Antibody substitutions against Actinoplanes adenylate cyclase

The target is Actinoplanes adenylate cyclase, possibly a single domain of it: MQRIEVTEDGFTLTVVEEARYSVFGNEVYPRRTSVTEQPWDDIYRIRLTKVDWWPEEPPRICLEVDLTYGEYFEVTEDAEGFGEAVAEICRQVGVPVPDWTAVPDGGLEIL

The starting Fv, numbered sequentially along its heavy (H:) and light (L:) chains: VH: QVQLQQSGAELMKPGASVKISCKATGYTSKISFFEWVKQRPGHGLEWIGEILSLNGRTHYNEKFKGKATFTADKSSNTAYMQLSSLTSEDSAVYYCARKEGGDDTGEYYWGQGTSVTVSS VL: DIKMTQSPSSMYASLGERVTITCKASQDISSWLNWFQQKPGKSPKTLIYRASNLADGVPSRFSGSGSGQDYSLTISSLEYEDMGIYYCLQNNKRPHTFGSGTKLEIK

Backbone model:
């Protein structure tokens, strides 16, 4: 599960990984919650990207967030607050919220 | 309101370089671009490119690659454009512009313009 | 690059007349079109952004319309102060591109 919140100074990404158990009931991975605060100063570029992992499923939309030192991460459209976050980023940049169906294969830069 | 103040007029010789500044004051978004525009009589308005002062990222119109170079100073919210290897074709008025990033997104605000004259 | 075809290149109109200026984009620009007015010796002034939104402080006689590739600026009743050059700009796709301008003169 992911949640994204956009502020005037950047955004906050919350990721919750649920605990995993073996078929015998033993905990293999503990529940983890991580909170990442990303100031705009650390962000180089944000694109909307379209991924088509499975032929029988519609393409998924992601925010690809490129950091100033070449690292990146993705926030999937399933994240809580995804639509609101995209809209707020576009508002702060001064661009329209794009048509999700028109996102090209190379991605659509919004920041 | 955003206000954009540009540096003053420049009289330059062919082959020289000139650097134009554009300082933003008032409310501005951290992630809005400074955009640069050339206006030459008989040639209308041309978009040169843009720079994000926050991290220095640029986009250039291909027509102006090698001619224009953008830099910015985040602390003073000032963008710069350097024009190199000046010729008479570079004689123009140069504007900076910036879109408002607040509740009225998309509205452009313009600097007063900087006249560059390249004499032979 | 997106080509902006602006019409007419110049026009004469009378006070109180309804004036329409058009811009056609070479591809869909999704209403990312701006209209500017420029008076002699002055920087451009924003009239309309995002095709139809009136900029702050601009008289209500100005309006913008259109979608897709076809856009218009209308002055409902021309006033003397409306004389100048009008430009459209698409900012949907880089490089951003301007129309060639329309010089509006009053008879």
């Amino acid at each position: 599960m992911q949640r994204i919140e956009v502020t005037e100074d950047g955004f906050t990404l919350t990721v919750v990984e649920e605990a995993r158990y073996s078929v015998f009931g033993n905990e293999v991975y503990p529940r983890r919650t991580s909170v990442t605060e990303q100031p705009w100063d650390d962000i180089y570029r944000i694109r909307l990207t379209k991924v088509d992992w499975w032929p029988e499923e519609p393409p998924r939309i992601c925010l690809e967030v490129d950091l100033t030192y070449g690292e990146y991460f993705e926030v999937t459209e399933d994240a809580e607050g995804f639509g609101e976050a995209v809209a707020e980023i576009c508002r702060q940049v001064g661009v329209p919220v794009p048509d999700w169906t028109a996102v090209p294969d190379g991605g659509l830069e919004i920041l | 309101q955003v206000q954009l103040q540009q540096s003053g007029a420049e009289l330059m010789k062919p082959g020289a370089s000139v650097k134009i500044s554009c300082k933003a004051t008032g409310y501005t978004s951290k992630i809005s671009f400074f955009e640069w525009v050339k206006q030459r009589p008989g040639h209308g308005l041309e978009w040169i490119g843009e720079i994000l002062s926050l991290n220095g990222r640029t986009h250039y119109n291909e027509k102006f690659k090698g001619k224009a170079t953008f830099t910015a100073d985040k602390s003073s919210n000032t963008a710069y454009m350097q024009l190199s290897s000046l010729t008479s074709e570079d004689s123009a008025v140069y504007y900076c512009a910036r879109k408002e990033g607040g509740d009225d997104t998309g509205e452009y605000y313009w600097g007063q313009g900087t006249s560059v004259t390249v004499s032979s | 690059d997106i080509k902006m075809t602006q019409s007419p290149s110049s026009m004469y109109a009378s006070l109180g007349e309804r004036v329409t200026i058009t811009c056609k984009a070479s591809q869909d620009i999704s209403s990312w079109l701006n209209w500017f007015q420029q008076k002699p010796g002055k920087s451009p002034k924003t009239l309309i952004y995002r095709a139809s939104n009136l900029a702050d402080g601009v008289p209500s006689r100005f309006s913008g319309s259109g979608s897709g590739q076809d856009y218009s600026l209308t002055i409902s009743s021309l006033e003397y102060e409306d004389m100048g050059i009008y430009y459209c700009l698409q900012n949907n796709k880089r490089p951003h591109t301007f129309g060639s301008g329309t010089k509006l003169e009053i008879k």

All structures and binding outcomes here are predictions, with no affinity measurements behind them.

H:Ser29→Ile + H:Leu54→Tyr + L:Trp32→Tyr is expected to be a much weaker binder than the starting design, which remains the reference. Originally, H:Ser29 hydrogen-bonds to the backbone of target Gln92, H:Leu54 lies against target Trp40 and Asp41, and L:Trp32 covers target Gly94, Val95 and Pro96. The mutant has no reliable pose, and any of these three disturbances could be responsible.

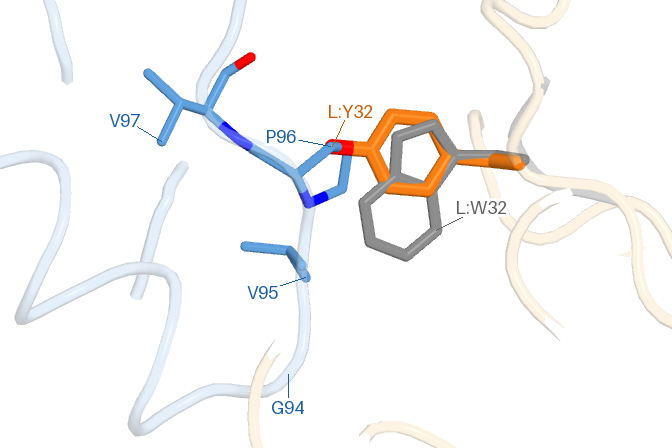
L:Trp32→Tyr overlaid on the earlier pose near target Gly94 to Val97, with the old side chain gray, the new one orange and the target blue. These views use one predicted model apiece and draw its polar contacts as dashes; the text follows the consensus of the predictions, so the two can differ.

H:Ile31→Leu + L:Asn92→Tyr + L:Arg94→Lys is a better predicted binder and becomes the reference. H:Leu31 keeps the contacts with target Trp40, Gln92, Val93 and Leu111, and L:Lys94 keeps the salt bridge to target Glu109. L:Tyr92 reaches target Leu108 and hydrogen-bonds to the backbone of Ala102, where asparagine had no steady partner. That reach may help, but the pose also shifts, so the credit is hard to assign.

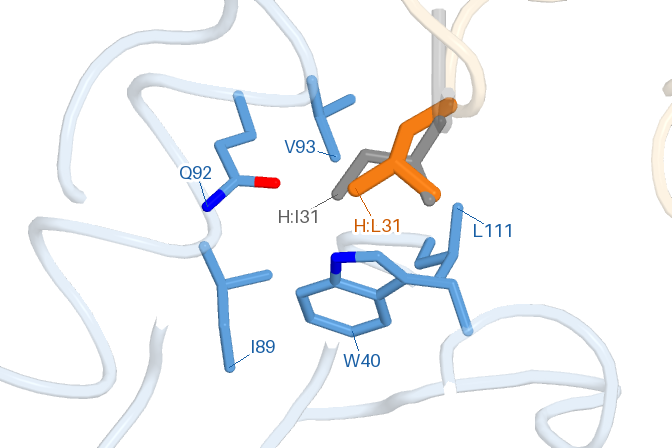
H:Ile31→Leu among target Trp40, Ile89, Gln92, Val93 and Leu111.

H:Asn55→Gly alone gives a far poorer predicted binder, with no dependable pose. This CDR-H2 asparagine hydrogen-bonds to the backbone of target Ile43 and Tyr44. Glycine removes the amide and adds flexibility, probably releasing an anchor for the loop.

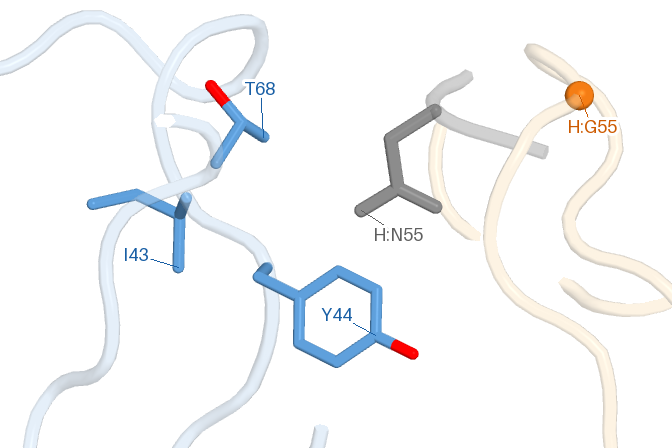
H:Asn55→Gly overlaid on the earlier pose beside target Ile43, Tyr44 and Thr68.

With H:Leu31→Asp, the Fv is expected to be a much weaker binder, and it finds no convincing placement. Leucine sits in the largely hydrophobic patch around target Trp40, Val93 and Leu111. A carboxylate there would likely give up its water without gaining a compensating partner.

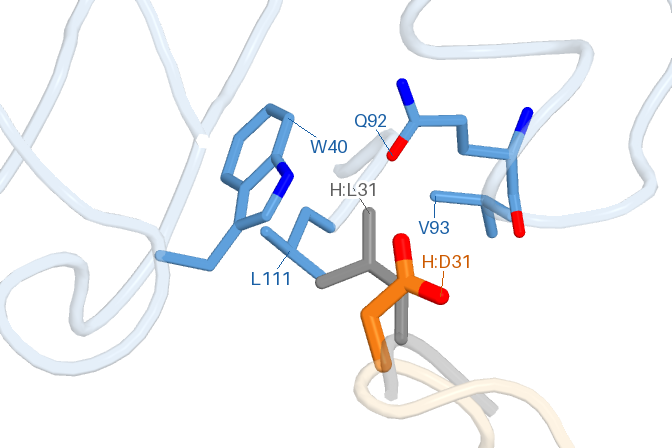
H:Leu31→Asp overlaid on the earlier pose among target Trp40, Gln92, Val93 and Leu111.

H:Leu52→Ala + H:Gly102→Ile + L:Tyr92→Asn makes a much poorer predicted binder. Position H:52 grazes target Leu111 either way, but H:Ile102 loses glycine's backbone hydrogen bond to target Arg91, and L:Asn92 gives up tyrosine's contacts and only brushes target Pro96. In the shifted pose, H:Leu31 also leaves target Leu111 and H:Arg57 leaves Tyr44. These losses together plausibly outweigh the new contacts made by H:Tyr27 and H:Phe33.

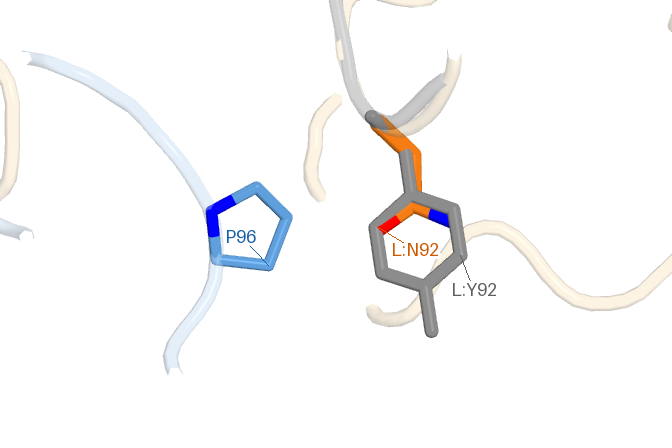
L:Tyr92→Asn near target Pro96, with the old binder overlaid on the new pose.

H:Ser32→Glu is expected to be a far weaker binder and yields no trustworthy pose. The CDR-H1 serine only skims target Val93, so lost contact explains little. A longer, charged side chain may fit badly next to that hydrophobic surface.

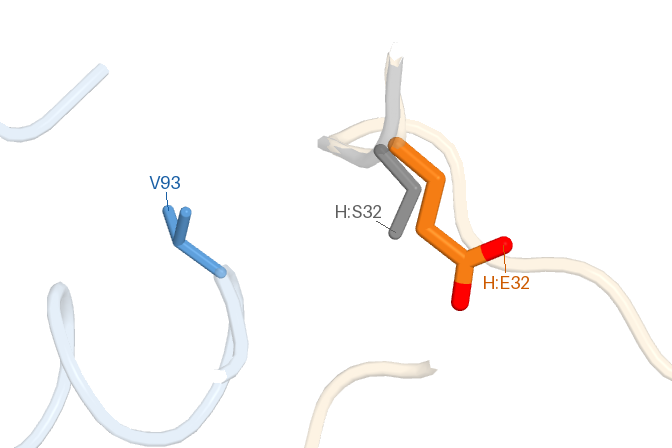
H:Ser32→Glu beside target Val93.

H:Leu31→Phe is a poorer predicted binder. The ring touches the same target residues as leucine, and H:Lys30 gains contact with target Trp40. However, H:Leu54 loses Trp40, H:Lys99 loses target Val95, and the salt bridge from H:Asp103 to target Arg91 disappears. The patch seems to accept an aromatic only at its neighbors' expense.

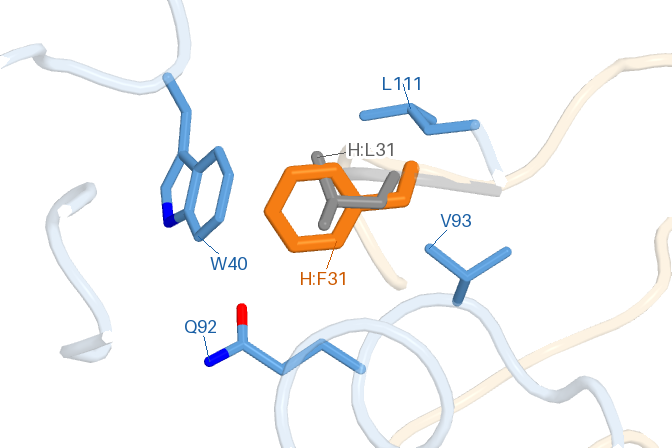
H:Leu31→Phe among target Trp40, Gln92, Val93 and Leu111.

For H:Lys30→Tyr + H:Leu54→Trp + H:Gly102→Arg, the prediction is a much weaker binder without a settled pose. In the reference, H:Lys30 grazes target Asp41, H:Leu54 rests on Trp40 and Asp41, and H:Gly102 bonds to Arg91 through the backbone. The aromatics may crowd the surface, and the new arginine may repel target Arg91.

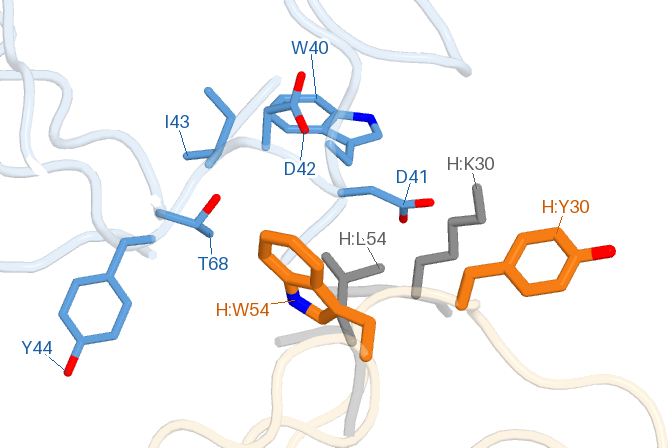
H:Leu54→Trp and H:Lys30→Tyr overlaid on the earlier pose near target Trp40 to Tyr44.

H:Leu52→Tyr + H:Lys99→Leu + H:Asp103→Glu + H:Gly106→Asp is a far poorer predicted binder, and its placement is unresolved. Leucine cannot reproduce the hydrogen bond from H:Lys99 to the backbone of target Val93, and glutamate lengthens the partner of target Arg91. The other substitutions add bulk near target Leu111 and charge near Gly94. Their effects cannot be separated.

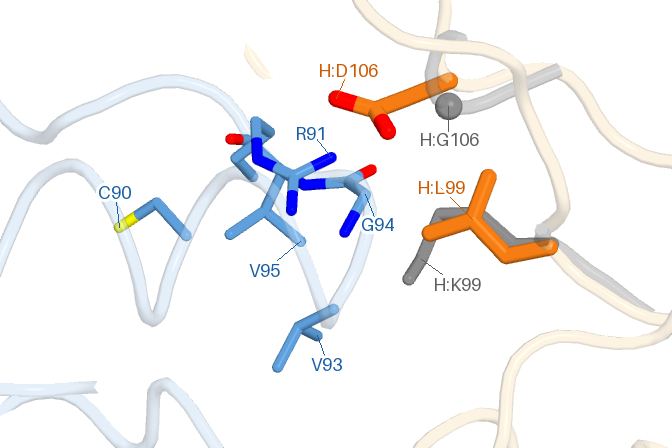
H:Lys99→Leu and H:Gly106→Asp overlaid on the earlier pose near target Arg91, Val93, Gly94 and Val95.

L:Arg50→Lys is expected to be a stronger binder and is carried forward as the reference. The CDR-L2 arginine leans on target Pro96, whereas lysine holds no steady contact. The contacts do not explain this gain.

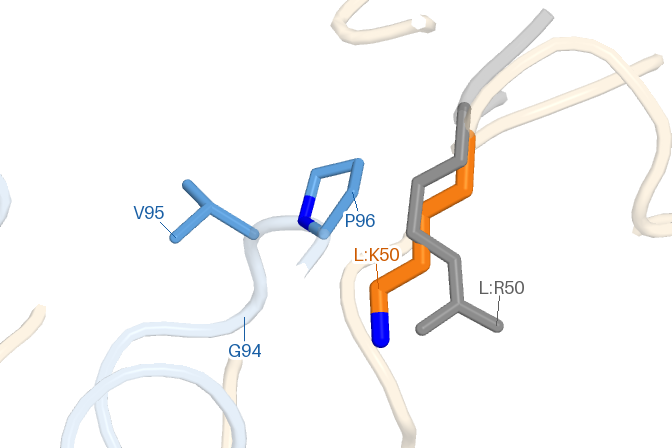
L:Arg50→Lys near target Gly94, Val95 and Pro96.

H:Arg57→Val + H:Gly101→Pro + H:Gly102→Ala is an about equal predicted binder, and the reference stays. Valine gives up arginine's backbone hydrogen bonds to target Tyr44 and Leu111 and its salt bridge to Glu109, but also removes a positive charge near target Arg45. H:Pro101 and H:Ala102 only skim the Arg91 region. The pose shifts, bringing H:Phe33 and H:Leu52 onto target Leu111 as H:Leu31 leaves it, so gains and losses may cancel.

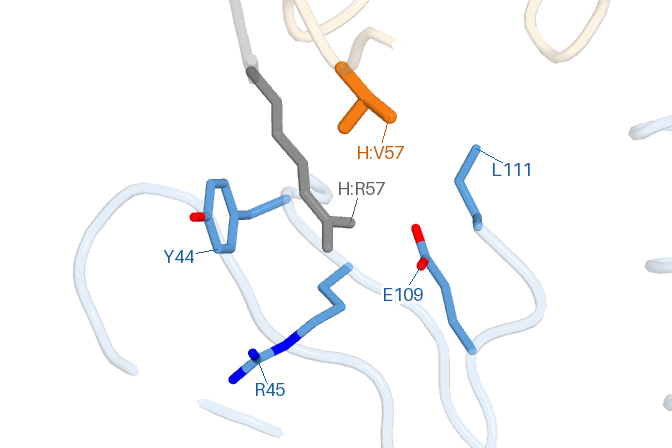
H:Arg57→Val beside target Tyr44, Arg45, Glu109 and Leu111.

A much weaker binder is expected from H:Ser29→Leu + H:Lys99→Ile + H:Gly101→Leu. The contacts hardly account for it: H:Ile99 meets target Gly94 as lysine does, and both leucines make only glancing contact around target Arg91. Losing the lysine's charge or changing the shape of CDR-H3 could contribute.

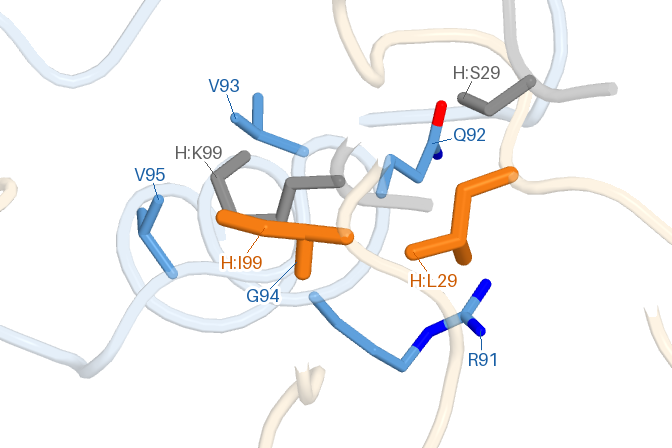
H:Lys99→Ile and H:Ser29→Leu along target Arg91 to Val95.

H:Gly101→Pro + H:Gly106→Val + L:Lys50→Arg + L:His96→Tyr is a better predicted binder and takes over as the reference. H:Pro101 now sits against target Arg91 and Gln92, which glycine hardly reached, and H:Val106 gains contact with target Gly94. L:Tyr96 brushes target Val95, while the restored L:Arg50 has no steady partner. Replacing the glycines may stiffen CDR-H3 and improve its fit to the helix end, though no substitution is isolated.

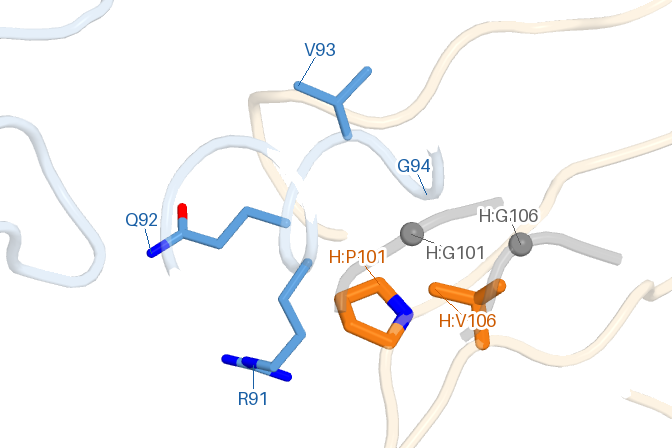
H:Gly101→Pro and H:Gly106→Val against target Arg91 to Gly94.

H:Leu31→Pro + H:Phe33→Glu + H:Pro101→Asp is expected to be a far weaker binder, with no credible pose. It replaces the leucine in the target's Trp40 patch, the ring on Val93 and the proline against Arg91 and Gln92. Exchanging nonpolar packing for acids probably hurts, and the new proline may distort CDR-H1.

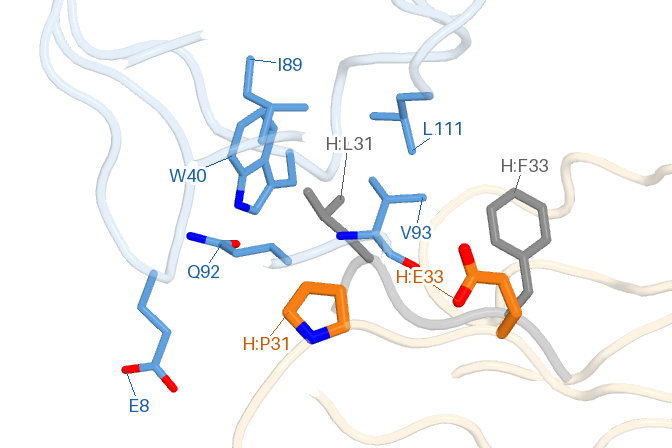
H:Leu31→Pro and H:Phe33→Glu overlaid on the earlier pose near target Trp40, Gln92, Val93 and Leu111.

H:Leu52→Phe + H:Leu54→Ile + L:Trp32→Tyr + L:Tyr92→Thr comes out as a much poorer predicted binder that cannot be placed reliably. Both light-chain residues lie on target Pro96, and smaller replacements probably cover it less well. The heavy-chain substitutions also reshape the surfaces facing target Leu111 and Trp40, so the cause is uncertain.

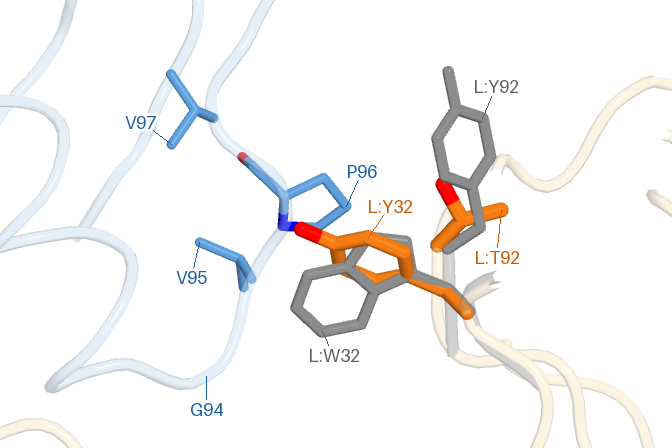
L:Trp32→Tyr and L:Tyr92→Thr overlaid on the earlier pose near target Gly94 to Val97.

H:Ser29→Asn is expected to be neither a stronger nor a weaker binder, and is not kept. Asparagine hydrogen-bonds to the backbone of target Gln92, which serine only grazes in this reference, while H:Arg57 loses its packing on target Glu109. The extra bond brings no evident net gain.

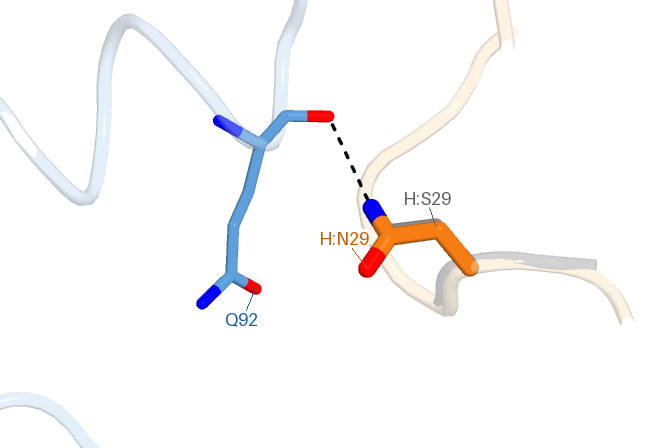
H:Ser29→Asn beside target Gln92.

The best design carries H:Ile31→Leu + H:Gly101→Pro + H:Gly106→Val + L:Asn92→Tyr + L:Arg94→Lys + L:His96→Tyr. It is a far better predicted binder than the start and has a confidently modelled interface.

Its sequence is: VH: QVQLQQSGAELMKPGASVKISCKATGYTSKLSFFEWVKQRPGHGLEWIGEILSLNGRTHYNEKFKGKATFTADKSSNTAYMQLSSLTSEDSAVYYCARKEPGDDTVEYYWGQGTSVTVSS VL: DIKMTQSPSSMYASLGERVTITCKASQDISSWLNWFQQKPGKSPKTLIYRASNLADGVPSRFSGSGSGQDYSLTISSLEYEDMGIYYCLQNYKKPYTFGSGTKLEIK

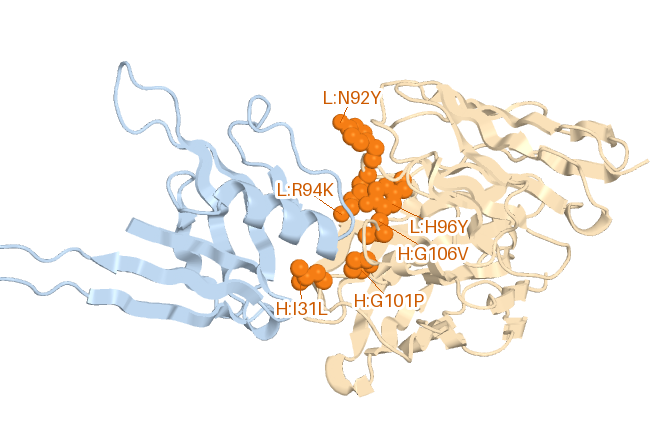
The whole final complex, with the target pale blue, the binder pale orange and side chains differing from the start as orange spheres.

The predictions favor a medium aliphatic side chain at H:31, facing target Trp40, Val93 and Leu111, and an asparagine at H:55 to hydrogen-bond to the backbone of Ile43 and Tyr44. Single substitutions support both positions. On evidence from combinations only, they also favor compact nonpolar residues at H:101 and H:106 against target Arg91 to Gly94, large aromatics at L:32 and L:92 over Pro96, and keeping H:Leu54 and H:Lys99.

Around this core, H:Lys30 and framework H:Lys74 pair with target Asp41, while H:Arg57 and H:His59 meet Glu109, although the arginine appears replaceable when other changes accompany it. The predictions argue against acids at H:31 or H:32, an aromatic at H:31 and glycine at H:55.